Engineer: The target is endoribonuclease YbeY: MEPLIDIEIEEDGWLDVLPDAQIVVETGIQAVFKAIEFNDQVDIVVLLCDDKEMKALNKEYRQKDAPTNVLSFPAPKMPGIAHLGDMALGLETCVREAKEQQKTLKNHVLHLSIHGALHLLGYDHMNDEDANEMENLERDILKTLNVADPYGPDHANG

The starting minibinder is: SLLELAAEILKIDLKLRRKLNRAAIAYFSGDPEEYDRVLEESPELAAAIAEQPDPEEFLEVFLEINAVYKENAVDSDDR

Modelled complex:
């Protein structure tokens, strides 16, 4: 079953720097669902916003008054409810990080979309064992998309 | 039913949820000026609340669900 992915581009600047941003995010999330063979029909909402909005979301939901690259909001699991949760990606932080890490913005956003979708599915990295499992899965999924290991030294393509 | 209400609330987009949180807190803390201000800022929110058969129950269930979102929200921390 493929997830229903609703992407809202709240900040038009996303399309200036990554014209296919919706497709990139969708591709990452769909690759996660394929890799883990998820069988339930669910929906996911993704906000493509700016750092101002990310800061407000981070403050309200995590009590951190700072922007970040991606936020994941897993929904409560309730019988008959198909909503898995929400994600938000922040434009300025994603652009800055891609430059700093010498990645294309496309590949950085692809990785963050995979990372966020795994969190919506209940993966975490609160300890070393869970972090290794999640990172290995991220690497495997990115490999299927021909994207270099984001945790390795040779991911930059300038 | 309560499950149907929860399903409706889970479909509320993230931006509207932030405004609804402000309104619900104002309502239960006895701050009618803030409550009115939030609804004036968001006609969509005002309409959504007005459509509920029991607006107080709607706000109360929303706060319970939103607390779960707050408990579970994560970012991509460094490794």
């Amino acid at each position: 079953m493929e997830p229903l992915i609703d992407i809202e581009i709240e900040e038009d600047g996303w399309l200036d720097v990554l014209p296919d941003a919706q497709i990139v995010v969708e591709t990452g999330i769909q690759a996660v669902f394929k890799a883990i063979e998820f069988n339930d029909q669910v929906d996911i909402v993704v906000l493509l916003c700016d750092d101002k909005e990310m800061k407000a979301l981070n403050k309200e939901y995590r009590q951190k008054d700072a922007p970040t690259n991606v936020l994941s909001f897993p929904a409560p699991k309730m019988p008959g409810i198909a909503h898995l949760g929400d994600m938000a990606l922040g434009l300025e932080t994603c652009v800055r990080e891609a430059k700093e890490q010498q990645k294309t913005l496309k590949n950085h956003v692809l990785h963050l979309s995979i990372h966020g979708a795994l969190h919506l599915l209940g993966y975490d990295h609160m300890n070393d064992e869970d972090a290794n499992e999640m990172e290995n899965l991220e690497r495997d999924i990115l490999k299927t998309l021909n994207v270099a290991d984001p945790y390795g030294p040779d991911h930059a393509n300038g | 039913s309560l499950l149907e209400l929860a399903a409706e609330i889970l479909k509320i987009d993230l931006k509207l949820r932030r405004k609804l949180n402000r309104a619900a807190i104002a309502y239960f803390s006895g701050d009618p000026e803030e409550y009115d201000r939030v609804l004036e800022e968001s006609p969509e929110l005002a309409a959504a609340i007005a459509e509920q058969p029991d607006p107080e129950e709607f706000l109360e269930v929303f706060l319970e669900i939103n607390a779960v979102y707050k408990e579970n929200a994560v970012d991509s921390d460094d490794r």

Analyst: Every structure and outcome here comes from computation, not from an assay.

Engineer: Consider the binder swaps alanine 6 to leucine, arginine 18 to tyrosine and aspartate 75 to tryptophan. Ala6 touches target Met78, Arg18 pairs with target Glu53 and Glu60, and Asp75 with target Arg62. Does predicted binding rise, fall or hold?

Analyst: It falls sharply, leaving no reliable pose. Lost salt bridges or added bulk could be responsible. The start remains the running best.

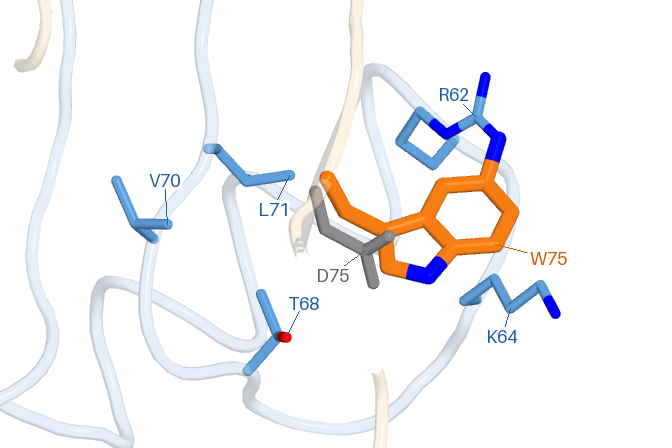
Aspartate 75 to tryptophan near target Arg62 and Thr68, with old side chains gray, new ones orange and target residues blue. In every panel, a dashed line is a polar contact in that particular model; the text counts only contacts that most of the models share.

Engineer: Rate leucine 14 to isoleucine, tyrosine 69 to arginine and asparagine 72 to histidine for affinity. All three original residues touch the target's stretch from Phe73 to Pro76.

Analyst: Strongly negative in the prediction, again without a trustworthy pose. Replacing Tyr69's ring with a charge on that nonpolar surface is a plausible cause, though not isolated.

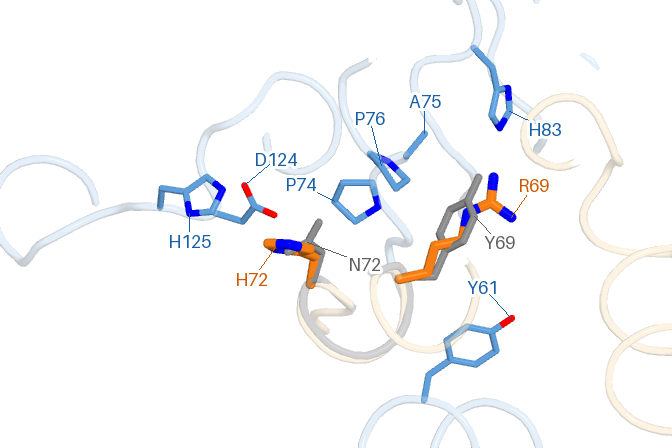
Tyrosine 69 to arginine and asparagine 72 to histidine near target Tyr61 and Pro74.

Engineer: True or false: leucine 14 to methionine, arginine 17 to glutamine and arginine 18 to glutamate weaken binding. Leu14 contacts target Leu47, Leu57, Phe73 and Asp86, Arg17 grazes target Tyr61, and Arg18 has its salt bridges.

Analyst: False; predicted binding barely shifts. Met14 keeps target Phe73 and Asp86. Glu18 sits near the like charge of target Glu60, but new salt bridges from binder Lys15 and Lys70 may compensate.

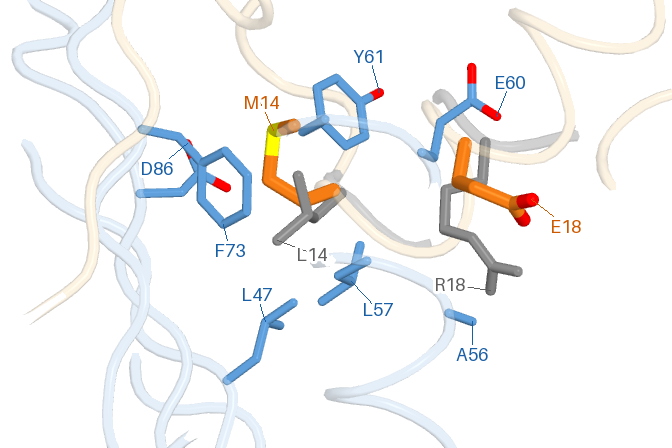
Leucine 14 to methionine and arginine 18 to glutamate near target Phe73 and Glu60.

Engineer: What do leucine 3 to methionine and leucine 10 to lysine do? Leu3 rests on target Met78, and Leu10 on target Pro76 and Ile81.

Analyst: They preserve predicted binding. Met3 only brushes target Pro79, while Lys10 lies against target Ile81 and His83, where its long carbon chain may stand in for leucine.

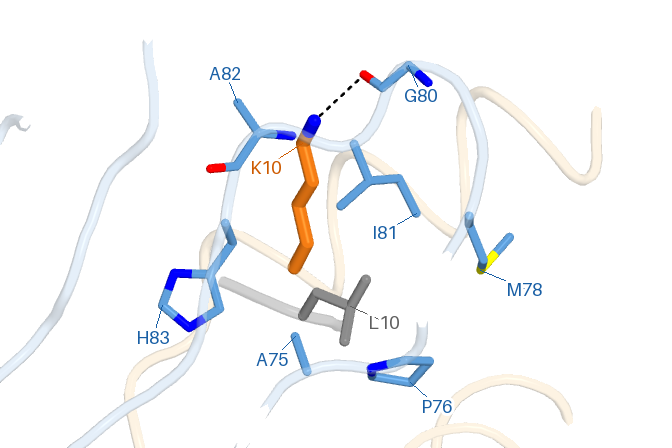
Leucine 10 to lysine near target Pro76, Ile81 and His83.

Engineer: Rate aspartate 13 to proline with lysine 15 to arginine. Asp13 has no lasting contact, and Lys15 pairs with target Glu10.

Analyst: Positive, by the prediction, so this mutant becomes the running best. Arg15 pairs with target Glu8, which Pro13 grazes. Proline may stiffen the loop, and it removes a negative charge near an acidic patch, but either swap could be responsible.

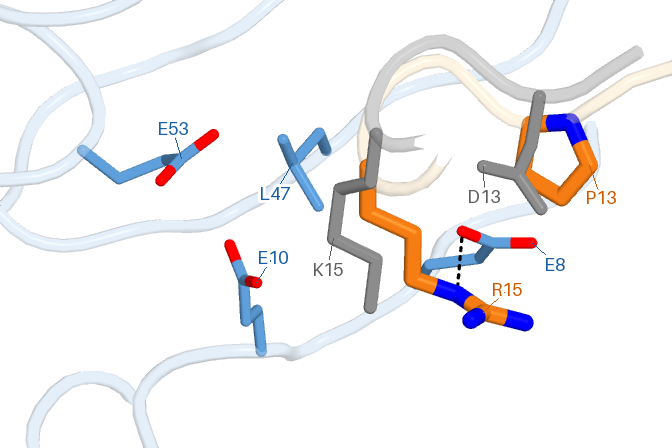
Lysine 15 to arginine and aspartate 13 to proline near target Glu8 and Glu10.

Engineer: True or false: proline 13 to phenylalanine and asparagine 72 to serine weaken it. Pro13 grazes target Glu8, and Asn72 touches target Pro74.

Analyst: True, it is predicted to weaken. Phe13 reaches target Asp6, Glu8 and Val45, and Ser72 hydrogen-bonds to the backbone of target Pro74. These added contacts don't explain the loss; proline's rigidity may be missed.

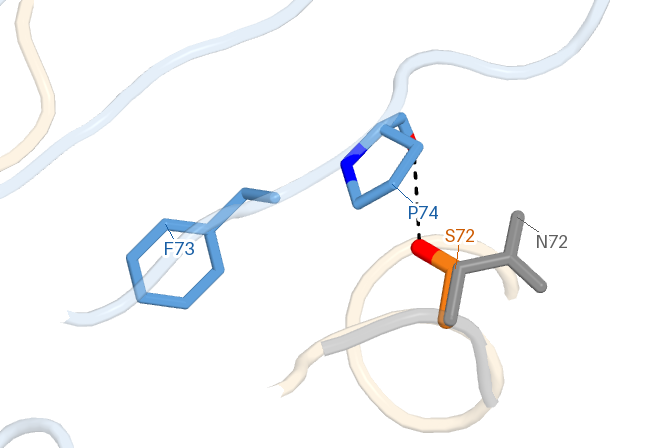
Asparagine 72 to serine beside target Phe73 and Pro74.

Engineer: Consider arginine 15 to alanine, arginine 18 to glutamine and serine 76 to threonine. The arginines pair with target Glu8 and Glu53, and Ser76 hydrogen-bonds to target Asn69. Which way does binding move?

Analyst: Down, in the model. Thr76 keeps its hydrogen bond, but both salt bridges vanish. Since glutamate was tolerated at 18, losing Arg15 may matter more.

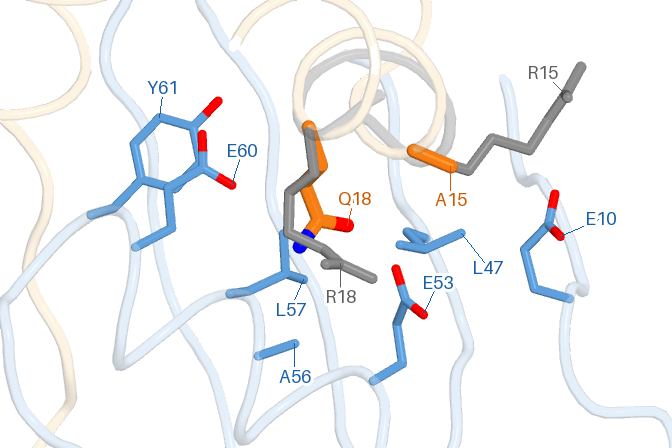
Arginine 18 to glutamine and arginine 15 to alanine near target Glu53 and Glu60.

Engineer: Rate arginine 15 to lysine with asparagine 21 to aspartate. Arg15 pairs with target Glu8, and Asn21 hydrogen-bonds to target Glu60.

Analyst: Null, most likely, for predicted affinity. Lys15 pairs with target Glu10, and Asp21 loses contact. Either positive residue seems to serve at 15, and Asn21's bond looks dispensable.

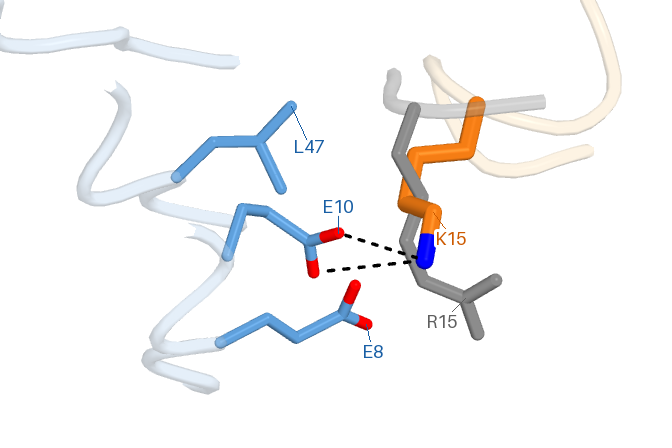
Arginine 15 to lysine near target Glu8, Glu10 and Leu47.

Engineer: True or false: lysine 11 to isoleucine, aspartate 75 to glutamine and serine 76 to asparagine weaken binding. Lys11 has no stable contact, Asp75 pairs with target Arg62, and Ser76 bonds to target Asn69.

Analyst: True, says the prediction. Ile11 makes no steady contact either, Gln75 reduces the salt bridge to a hydrogen bond, and Asn76 shifts to target Val70 and His115. Either tail change could be costly.

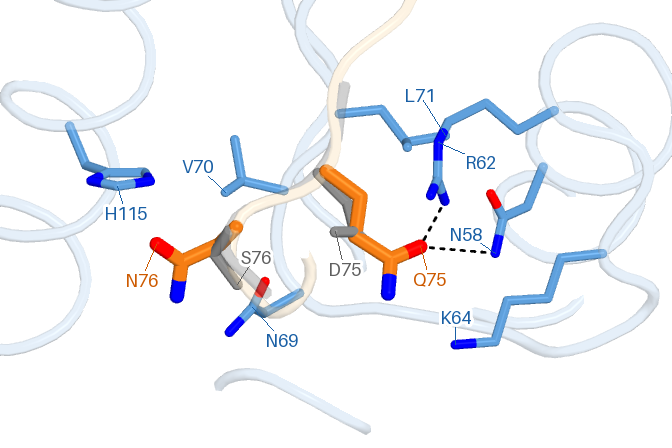
Aspartate 75 to glutamine and serine 76 to asparagine near target Arg62, Asn69 and His115.

Engineer: Consider arginine 17 to leucine and arginine 18 to isoleucine. Arg17 skims target Tyr61, while Arg18 pairs with target Glu53 and lies across Ala56, Leu57 and Glu60. Is binding raised, lowered or preserved?

Analyst: Raised, as predicted, making a new running best. Leu17 settles against target Tyr61, Ile18 keeps the packing without the salt bridge, and binder Lys70 pairs with target Glu60. This target helix apparently offers useful nonpolar surface despite its glutamates.

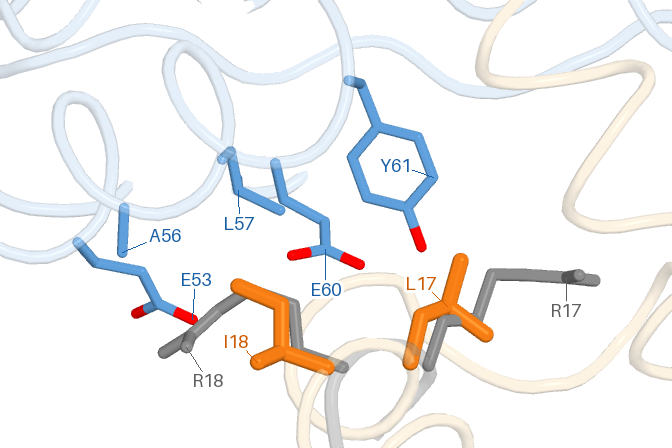
Arginine 18 to isoleucine and arginine 17 to leucine near target Leu57 and Tyr61.

Engineer: Rate leucine 10 to lysine with leucine 14 to methionine. Leu10 now touches target Ile81 and His83, and Leu14 target Leu47, Phe73 and Asp86.

Analyst: Strongly negative for predicted affinity. Lys10 pairs with target Asp43, Met14 spreads to target Val45 and Met87, and binder Leu3 leaves target Met78. Each swap appeared in a neutral mutant earlier, so their combination or the changed background may displace the first helix.

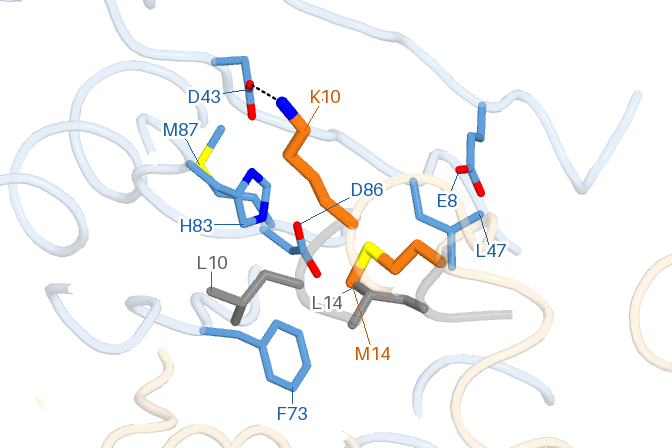
Leucine 14 to methionine and leucine 10 to lysine near target Asp43, Phe73 and His83.

Engineer: True or false: leucine 17 to threonine and arginine 79 to phenylalanine weaken binding. They start against target Tyr61 and His125, respectively.

Analyst: False; modelled binding hardly moves. Thr17 hydrogen-bonds to target Tyr61, and Phe79 meets target His111, Leu112 and His115. These may simply be even trades.

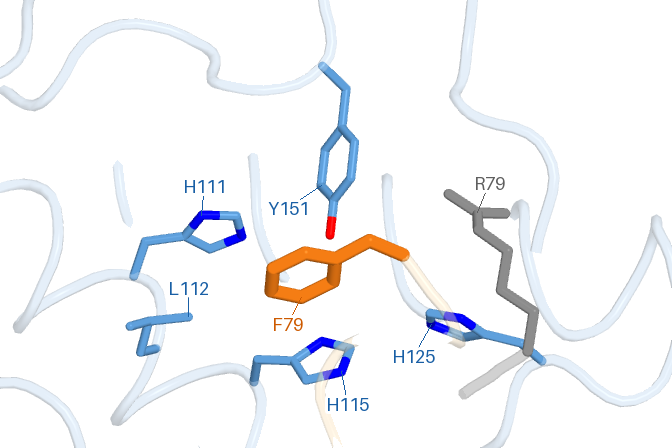
Arginine 79 to phenylalanine near target His111, Leu112 and His115, with the old binder overlaid on the new pose.

Engineer: Consider leucine 10 to valine, leucine 14 to histidine and aspartate 75 to glutamine. The leucines cover target Ile81 and Phe73, among others, and Asp75 pairs with target Arg62. What happens?

Analyst: Predicted binding drops steeply. Val10 loses target Ile81, His14 hydrogen-bonds to target Asp86, and Gln75 bonds to target Arg62 and Thr68 without a charge. Hydrogen bonds seem poor substitutes for leucine packing and a salt bridge.

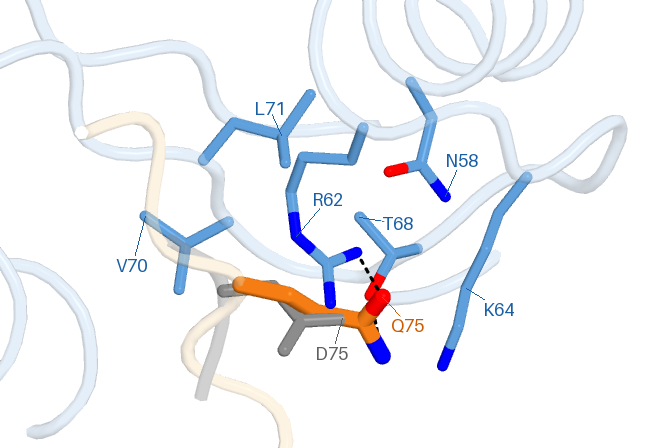
Aspartate 75 to glutamine near target Arg62 and Thr68.

Engineer: Rate leucine 14 to isoleucine, proline 55 to threonine and lysine 70 to arginine. Leu14 touches target Leu47, Phe73 and Asp86, Pro55 has no regular partner, and Lys70 contacts target Glu60 and Tyr61.

Analyst: Positive in the prediction, and all three enter the running best. Ile14 trades target Leu47 for Tyr61 and adds a backbone hydrogen bond with target Asp86. Arg70 keeps its salt bridge and also bonds to target Glu60's backbone, while Thr55 stays clear. Credit can't be divided, but Ile14 alone probably didn't sink the second mutant.

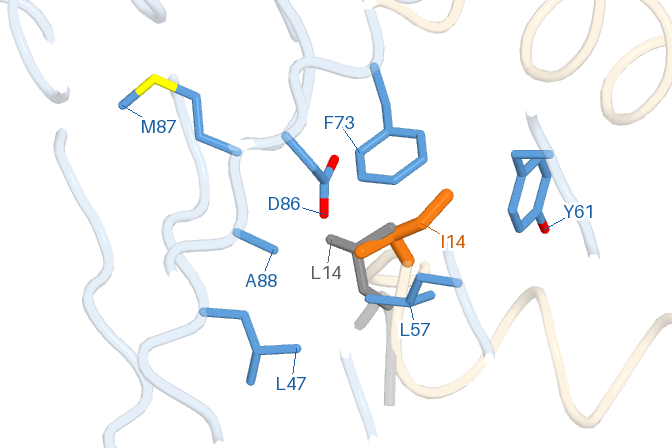
Leucine 14 to isoleucine near target Tyr61, Phe73 and Asp86.

Engineer: True or false: leucine 10 to tryptophan and isoleucine 14 to tyrosine weaken binding. Leu10 sits on target Pro76 and Ile81, and Ile14 on target Tyr61, Phe73 and Asp86.

Analyst: True, it is predicted to be much weaker. Trp10 covers more of the target loop, but Tyr14 loses target Tyr61 and the backbone bond. Two large rings may keep the helices from seating properly.

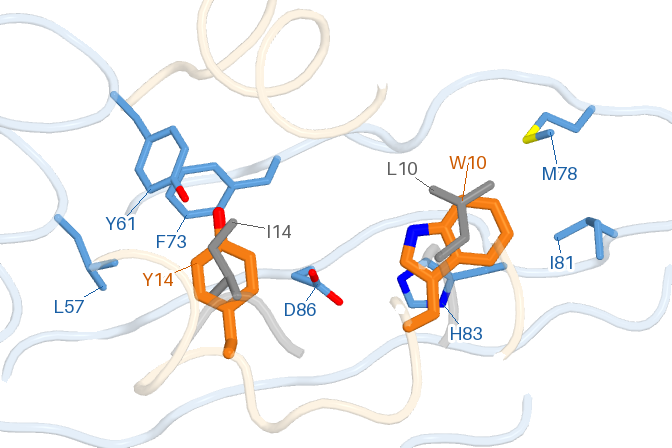
Isoleucine 14 to tyrosine and leucine 10 to tryptophan near target Phe73 and Ile81.

Engineer: Consider alanine 73 to glutamate and aspartate 77 to isoleucine. Ala73 nestles against target Tyr61, Arg62 and Phe73, and Asp77 brushes target His125. Up, down or level?

Analyst: Far down, in the prediction. Ile77 finds target Val70, Leu112 and His115, but Glu73 loses alanine's contacts and binder Ile14 loses its backbone bond. Glutamate is probably too large and charged for that niche.

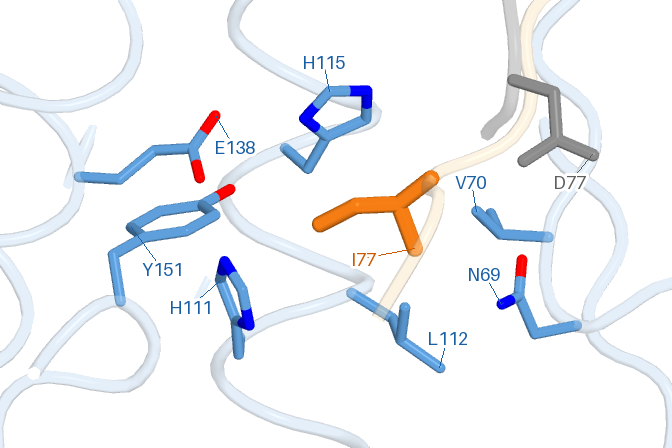
Aspartate 77 to isoleucine near target Val70, Leu112 and His115, with the old binder overlaid on the new pose.

Engineer: Which design is best overall?

Analyst: The one carrying Pro13, Ile14, Arg15, Leu17, Ile18, Thr55 and Arg70, predicted to bind far better than the start: SLLELAAEILKIPIRLLIKLNRAAIAYFSGDPEEYDRVLEESPELAAAIAEQPDTEEFLEVFLEINAVYRENAVDSDDR

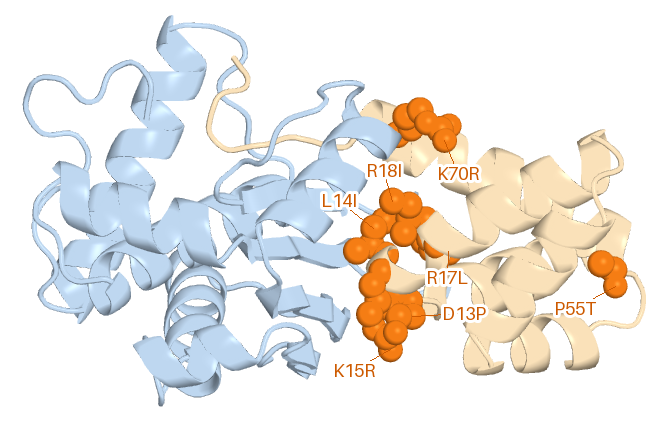
The final complex, with the target pale blue, the binder pale orange and changed side chains as orange spheres.

Engineer: What does this target want from a binder?

Analyst: The predictions favor medium-sized aliphatic side chains: Leu10 on target Pro76 and Ile81, Ile14 on target Tyr61 and Phe73, and Ile18 on target Ala56 and Leu57. Binder Tyr69 and the small Ala73 fill out the surface around target Tyr61 and Phe73, while binder Val74 pairs backbones with target Ser72. Around this core, they favor proline at binder 13, a positive charge at 15 for target Glu8 or Glu10, Arg70 for target Glu60, and Asp75 for target Arg62.

With the caveat that swaps came in groups, the predictions argue against large rings at binder 10 and 14, charges at 69 and 73, and removing the charge at 15 or 75. Extra contacts alone don't ensure better predicted binding.